Student: A methionine sits in a loop of our target, an antibiotic biosynthesis monooxygenase from Gammaproteobacteria, and a nanobody is modelled against it.

The target is: MSYQLIVQFKVKDGKADQFVEIMQNAKSRIAEAPGCQGVEVLLSADNPNKVVLSEVWETTELHDQYAAKMRESGSMDQMATFLDGMPESEIFEIK

The starting nanobody, numbered sequentially rather than by an antibody scheme, is: EVQLVESGGGVVQPGGSLRLSCVASRIDYNPYAMAWYRQTPGNQRDWLATIWLSGITAYADSVKGRFTVSRDNAKNTVYLQMNSLRPEDTALYYCRDFDYDYWGQGTLVTVSS

Backbone model:
């Protein structure tokens, strides 16, 4: 059983390409984390300022461990300056 | 359970200043980010500012240069300093946490001559 995390970002006008590049660079770090089974960066086909990070995790506990590390390191702070809002996230059980 | 409580709203003249506070009710609570929003009747809540645990901040273009968000982790409090207030800043102001998606009850700011 695995879990899919969907994180939606509202990106400032004109910043989506730079933001996607940052997220693409982050994919390898996320993919190396224990329990991570896949990472995708998606750009909305209809809204050029909407970017989605999709992560697949073996367990929610392993995702929580990774998130705590990232919280302590502040490594996601770079992307804050590109955003027009707080990110929205939800985790789903994959059936 | 955590409650977020906003305070510091009131009536102020155009060009004036106010400082809003958002206090979390439980001290074992340490969200990665806190944000301020505002809402006028019949409209969606508009994002204004975010402060991250590290102290990094981000602002909506409409308030950049006029509003400053800060946090005091020892008091579990986030502040919004609002300067150069305009009638269009009149709204109900909310704080929100990122980790658990809690919202406060709101504090009303009225900018009127």
């Amino acid at each position: 059983m695995s879990y899919q995390l969907i994180v939606q970002f509202k990106v400032k006008d004109g910043k989506a390409d730079q933001f996607v590049e940052i997220m693409q660079n982050a994919k390898s770090r996320i993919a190396e984390a224990p329990g991570c089974q896949g990472v995708e960066v998606l750009l909305s086909a209809d809204n050029p300022n909407k970017v989605v990070l999709s992560e697949v995790w073996e367990t929610t506990e392993l995702h929580d461990q990774y998130a705590a590390k990232m919280r302590e390191s502040g490594s996601m702070d770079q992307m804050a300056t590109f955003l027009d809002g707080m990110p929205e996230s939800e985790i789903f059980e994959i059936k | 359970e955590v409650q977020l409580v906003e305070s510091g709203g009131g009536v102020v003249q155009p060009g004036g200043s106010l400082r809003l506070s958002c206090v979390a009710s439980r001290i074992d609570y340490n969200p990665y980010a806190m944000a301020w929003y505002r809402q006028t009747p019949g409209n969606q809540r508009d994002w204004l500012a975010t402060i991250w645990l590290s102290g990094i901040t981000a602002y909506a273009d409409s308030v950049k240069g006029r509003f400053t968000v800060s946090r005091d982790n020892a008091k579990n409090t986030v502040y919004l300093q609002m300067n150069s207030l305009r009638p269009e800043d009149t709204a109900l102001y909310y704080c929100r946490d990122f980790d658990y998606d809690y919202w406060g009850q709101g504090t009303l700011v009225t900018v009127s001559s």

Tutor: That is the target's Met86. Its neighbours Pro87 and Glu88, and the helical residues Arg71, Asp77 and Ala80, also meet the binder. Every structure and binding outcome here is a prediction, with no measurement behind it.

Student: Does changing the binder's Ala33 to Val and Ile56 to Leu cost us any binding?

Tutor: Yes, binding is predicted to drop, so the starting design remains the parent sequence. Ala33 in CDR1 grazes the target's Met86, and Ile56 in CDR2 rests against Asp77. The mutant has no reliable pose, and either substitution could be responsible.

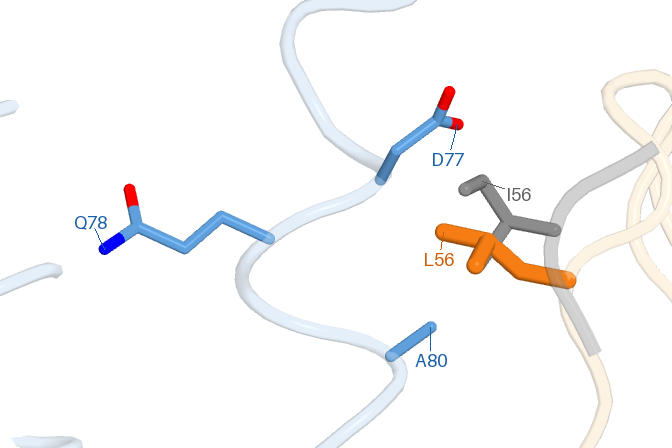
Ile56 to Leu near Asp77 and Ala80, with the old side chain gray, the new one orange and target residues blue. In every panel, a dashed line is a polar contact in that particular model; the text counts only contacts that most of the models share.

Student: What happens to affinity with Trp52 to His?

Tutor: Predicted affinity falls. This CDR2 tryptophan lies against the target's Ala80 and Pro87, while the mutant cannot be placed confidently. Histidine is probably too small and polar to cover that surface.

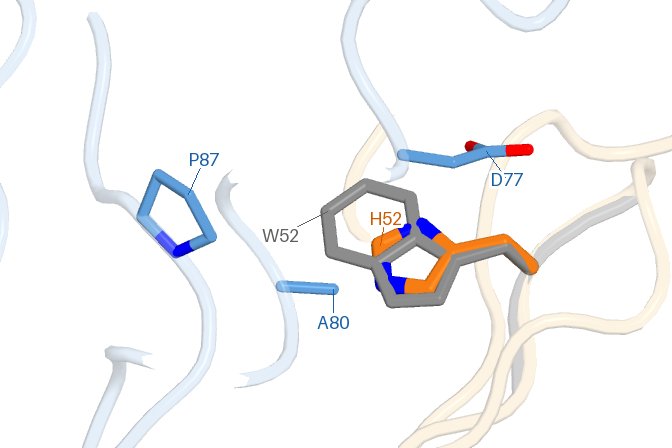
Trp52 to His, overlaid on the earlier pose, near the target's Ala80 and Pro87.

Student: Are Tyr59 to Arg and Phe98 to Tyr expected to enhance or reduce affinity?

Tutor: They are expected to enhance it, and both enter the parent sequence. In CDR2, Tyr59 hardly reaches the target's Lys12, whereas Arg59 makes a backbone hydrogen bond with it. In CDR3, Tyr98 keeps phenylalanine's packing on Met86 and Pro87 and adds a hydrogen bond to Ser89. Either could help.

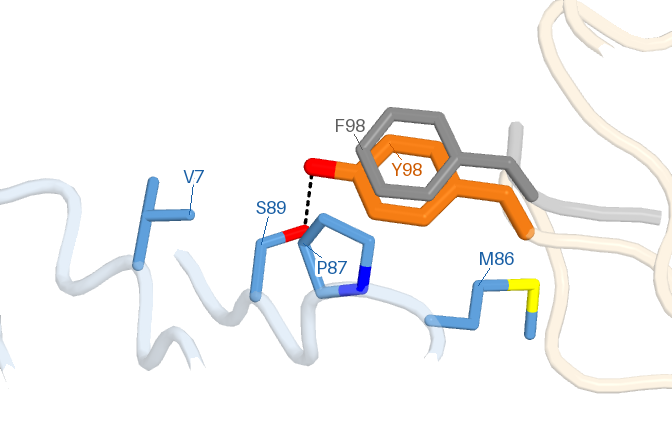
Phe98 to Tyr beside the target's Met86, Pro87 and Ser89.

Student: Is the mutant with Arg96 to Val and Tyr98 to Asn the better binder?

Tutor: No, it is predicted worse, with no dependable pose. Arg96 in CDR3 packs against the target's Met86 and forms a salt bridge with Glu88. Valine cannot form that bridge and asparagine lacks tyrosine's ring, but their effects cannot be separated.

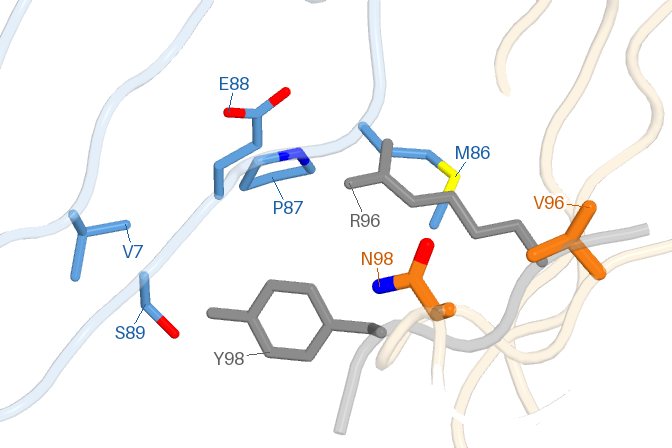
Arg96 to Val and Tyr98 to Asn near the target's Met86, Pro87, Glu88 and Ser89.

Student: Does Ile56 to Val cost us anything?

Tutor: No, it brings a large predicted gain and joins the parent sequence. Isoleucine contacts the target's Asp77; valine contacts Met76 and Ala80 too. Having one less carbon may let CDR2 settle closer to the helix.

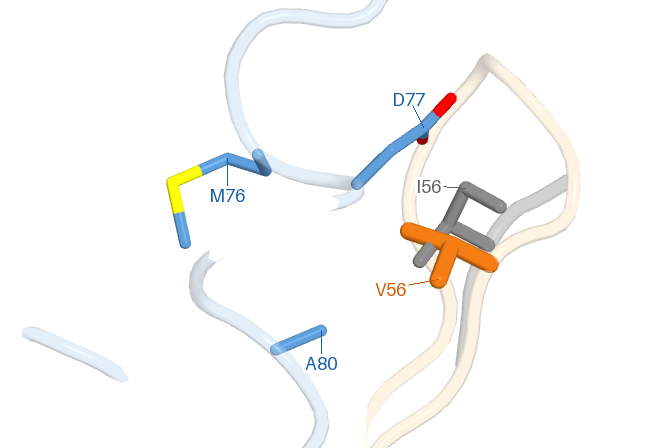
Ile56 to Val against the target's Met76, Asp77 and Ala80.

Student: What happens to affinity with Arg59 to Leu and Arg96 to Ile?

Tutor: Predicted affinity falls sharply. Leu59 keeps the backbone bond to the target's Lys12, but Ile96 gives up both Met86 and Glu88. The binder's Trp52 also loses Pro87, and Tyr98 its bond to Ser89. That suggests trouble at position 96, without isolating it.

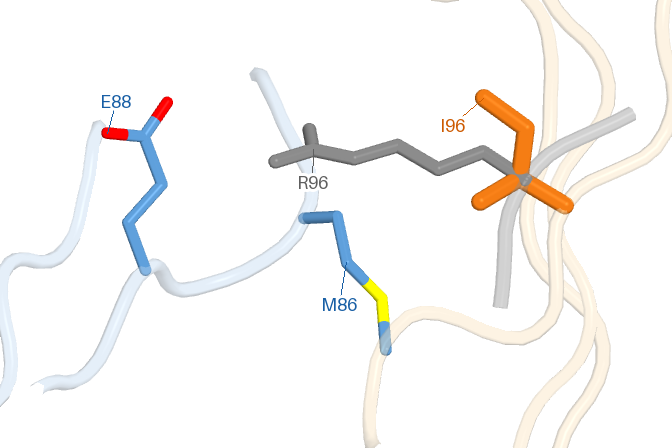
Arg96 to Ile near the target's Met86 and Glu88.

Student: Is Ala33 to Ile expected to enhance or reduce affinity?

Tutor: It is expected to reduce it. Isoleucine reaches the target's Met86, where alanine has no stable contact, but Ala80 now meets the binder's Ala58 instead of Val56. The added bulk may shift the binder unfavorably in this parent sequence.

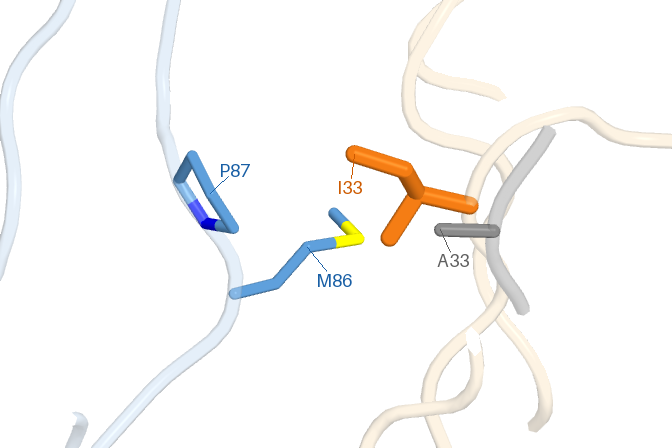
Ala33 to Ile beside the target's Met86 and Pro87.

Student: Is the mutant with Tyr98 to Phe and Asp101 to Gly the better binder?

Tutor: No, it is predicted worse. Glycine removes a CDR3 negative charge near the target's Glu88, which should ease repulsion. Phenylalanine still covers Met86 and Pro87 but cannot hydrogen-bond to Ser89, and the binder's Val56 loses Ala80. The missing hydroxyl is one plausible cause.

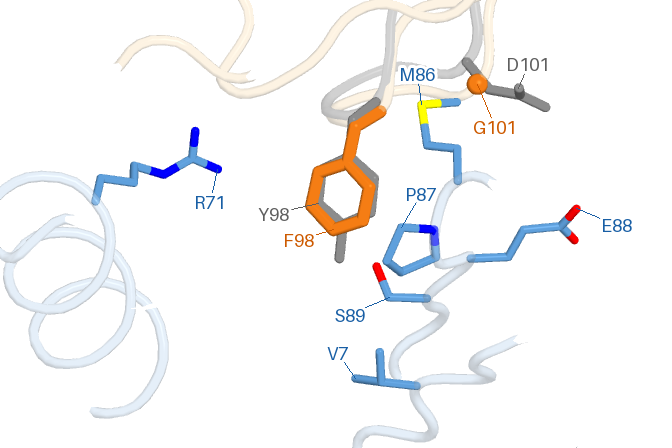
Tyr98 to Phe and Asp101 to Gly near the target's Met86, Pro87, Glu88 and Ser89.

Student: Does combining Ala33 to Ile with Arg96 to Asp cost us binding?

Tutor: No, predicted binding improves, and both enter the parent sequence. Ile33 now packs against the target's Met86 and Pro87. Asp96 retains Met86 but loses the Glu88 salt bridge. The binder's Trp52 trades Met76 and Leu83 for Asp77 and Met79, and Val56 loses Ala80. Since Ile33 alone is unfavorable, Asp96 makes the difference in its company. Perhaps the shorter side chain makes room, though the contacts do not explain why an acid suits a spot near Glu88.

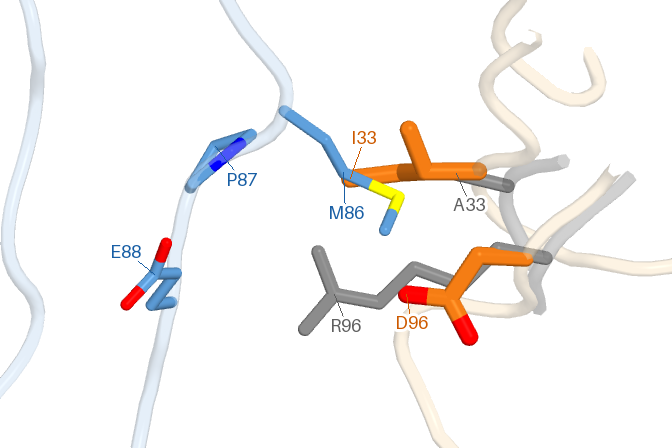
Ala33 to Ile and Arg96 to Asp near the target's Met86, Pro87 and Glu88.

Student: What happens to affinity with Ala35 to Ile and Ala58 to Val?

Tutor: Predicted affinity plunges, and no convincing pose emerges. Ala35 in CDR1 sits against the target's Met86, while Ala58 in CDR2 skims Ala80 and Leu83. One or both sites may lack room for branched side chains.

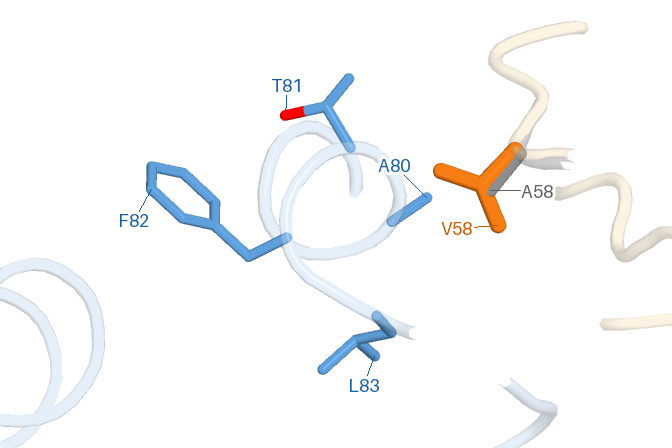
Ala58 to Val, overlaid on the earlier pose, near the target's Ala80 and Leu83.

Student: Are Arg59 to Lys and Tyr98 to Gln expected to enhance or reduce affinity?

Tutor: They are expected to reduce it greatly, leaving the pose uncertain. Arg59 has its backbone bond with the target's Lys12, and lysine preserves the charge. Glutamine removes the ring lying on Met86, Pro87 and Ser89, making it the likelier cause.

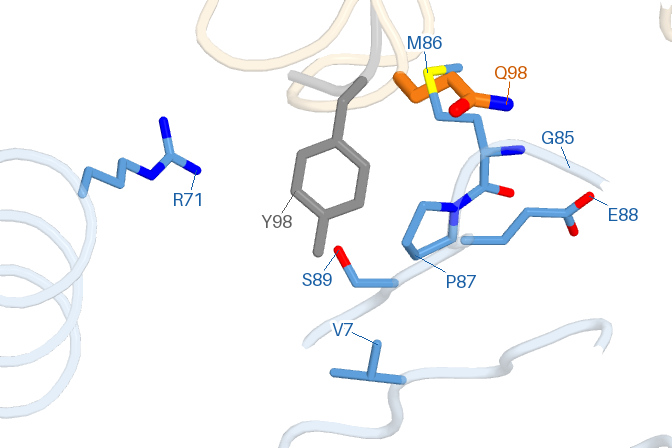
Tyr98 to Gln, overlaid on the earlier pose, near the target's Met86, Pro87 and Ser89.

Student: Is the Ile33 to Met mutant the better binder?

Tutor: No, it is predicted worse. Methionine only brushes the target's Met86 and Pro87, where isoleucine packs. The binder's Thr50 loses Met86, and Trp52 loses Met79 and Pro87. New contacts, including a salt bridge from the binder's Asp61 to Lys12, do not compensate. A flexible chain seems to fill this space less well.

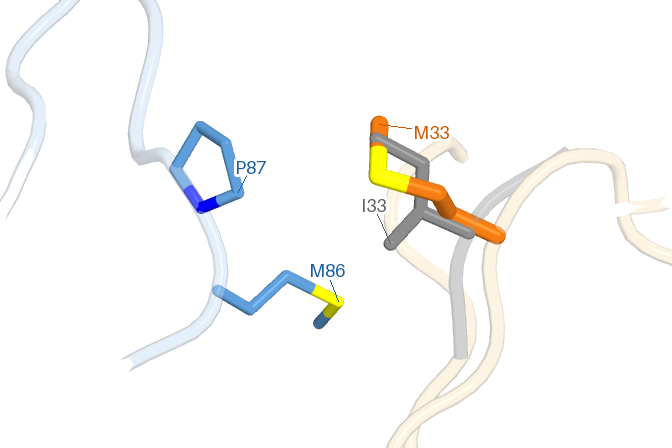
Ile33 to Met beside the target's Met86 and Pro87.

Student: Do Ala35 to Glu and Ser54 to Asn cost us anything?

Tutor: Yes, much of the predicted binding is lost, along with any trustworthy pose. Glutamate may force a charge against the target's nonpolar Met86, where alanine fits. Asparagine may disturb the hydrogen bond from Ser54 in CDR2 to Asp77.

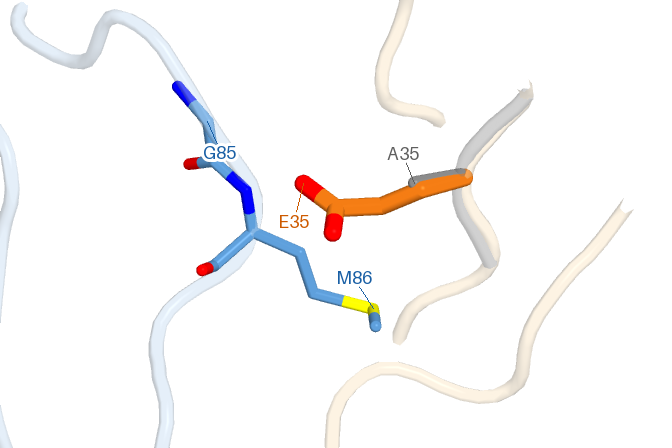
Ala35 to Glu, overlaid on the earlier pose, near the target's Gly85 and Met86.

Student: What happens to affinity with Ser54 to Gln and Tyr98 to Asp?

Tutor: Predicted affinity falls steeply, and the binder finds no clear placement. Glutamine may be too long for serine's bond to the target's Asp77, while aspartate replaces the ring over Met86 and Pro87 with a charge. Either could be responsible.

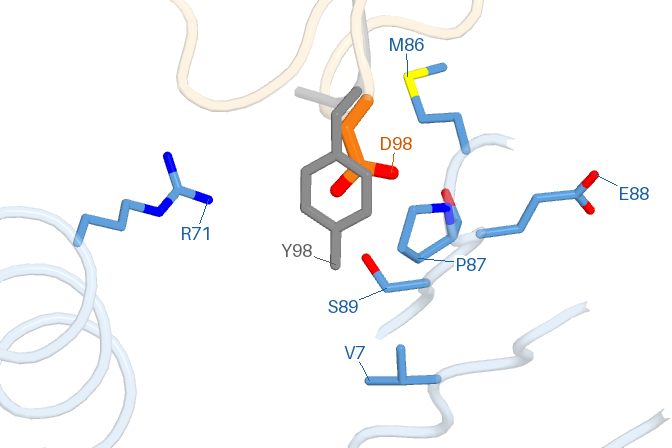
Tyr98 to Asp, overlaid on the earlier pose, near the target's Met86, Pro87 and Ser89.

Student: Are Trp52 to Arg and Val56 to His expected to enhance or reduce affinity?

Tutor: They are expected to reduce it severely, with no credible pose. Trp52 spans the target's Asp77, Met79, Ala80 and Pro87, and Val56 touches Asp77. Arginine might pair with that acid, but probably cannot replace the ring's packing, and histidine may crowd the helix.

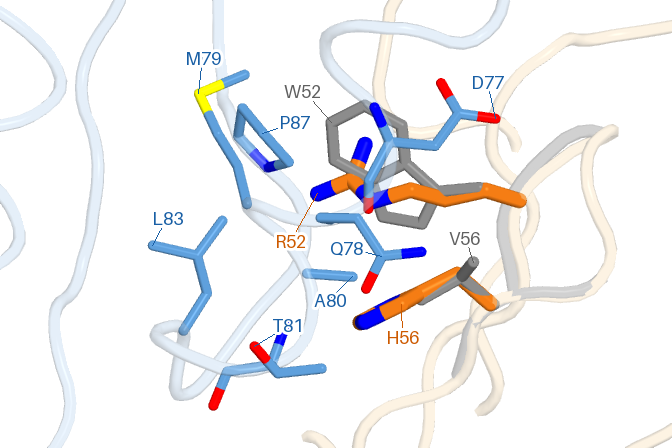
Trp52 to Arg and Val56 to His, overlaid on the earlier pose, near the target's Asp77, Met79, Ala80 and Pro87.

Student: Is the mutant with Ile33 to Val and Arg59 to Gln the better binder?

Tutor: No, it is predicted worse. Valine keeps the target's Met86 but loses Pro87, glutamine loses the backbone bond to Lys12, and the binder's Trp52 trades Met79 for Leu83. Both substituted sites give up contact, so either may contribute.

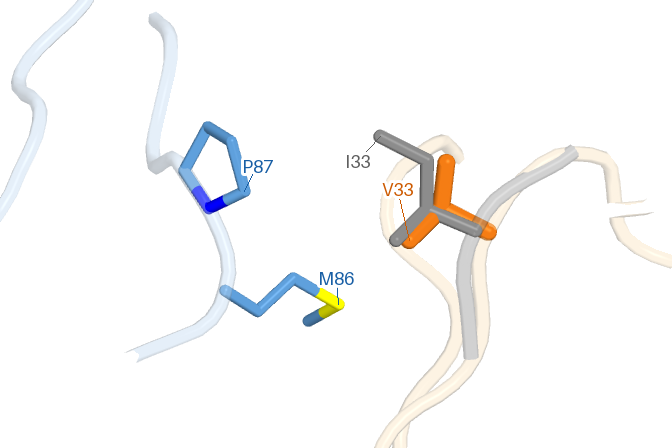
Ile33 to Val beside the target's Met86 and Pro87.

Student: Which design comes out best overall?

Tutor: The one carrying Ile33, Val56, Arg59, Asp96 and Tyr98. It has a confidently modelled interface and is predicted to bind far better than the start.

Its sequence is: EVQLVESGGGVVQPGGSLRLSCVASRIDYNPYIMAWYRQTPGNQRDWLATIWLSGVTARADSVKGRFTVSRDNAKNTVYLQMNSLRPEDTALYYCDDYDYDYWGQGTLVTVSS

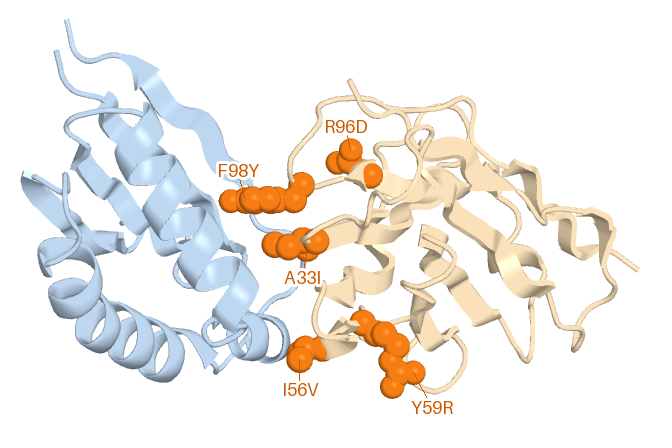
The final complex, with the target pale blue, the binder pale orange and side chains differing from the start as orange spheres.

Student: So what does this target want from a binder?

Tutor: The predictions favor close packing around its Met86 and Pro87: a small Ala35, Ile33 when paired with Asp96, and Tyr98, whose hydroxyl can reach the target's Ser89. They favor a broad Trp52 linking Pro87 to the helix, with a compact Val56 alongside.

Around this core, the binder's Tyr32 and Ser54 hydrogen-bond to Asp77, its Asp99 pairs with Arg71, Arg59 makes a backbone bond with Lys12, and framework Trp47 covers Asp84 and Gly85.

The predictions discourage polar replacements for the rings at binder positions 52 and 98, and larger side chains at 35, 54, 56 and 58, although most of that evidence comes from paired substitutions. They also favor judging positions 33 and 96 together, since the same isoleucine fares differently with different partners.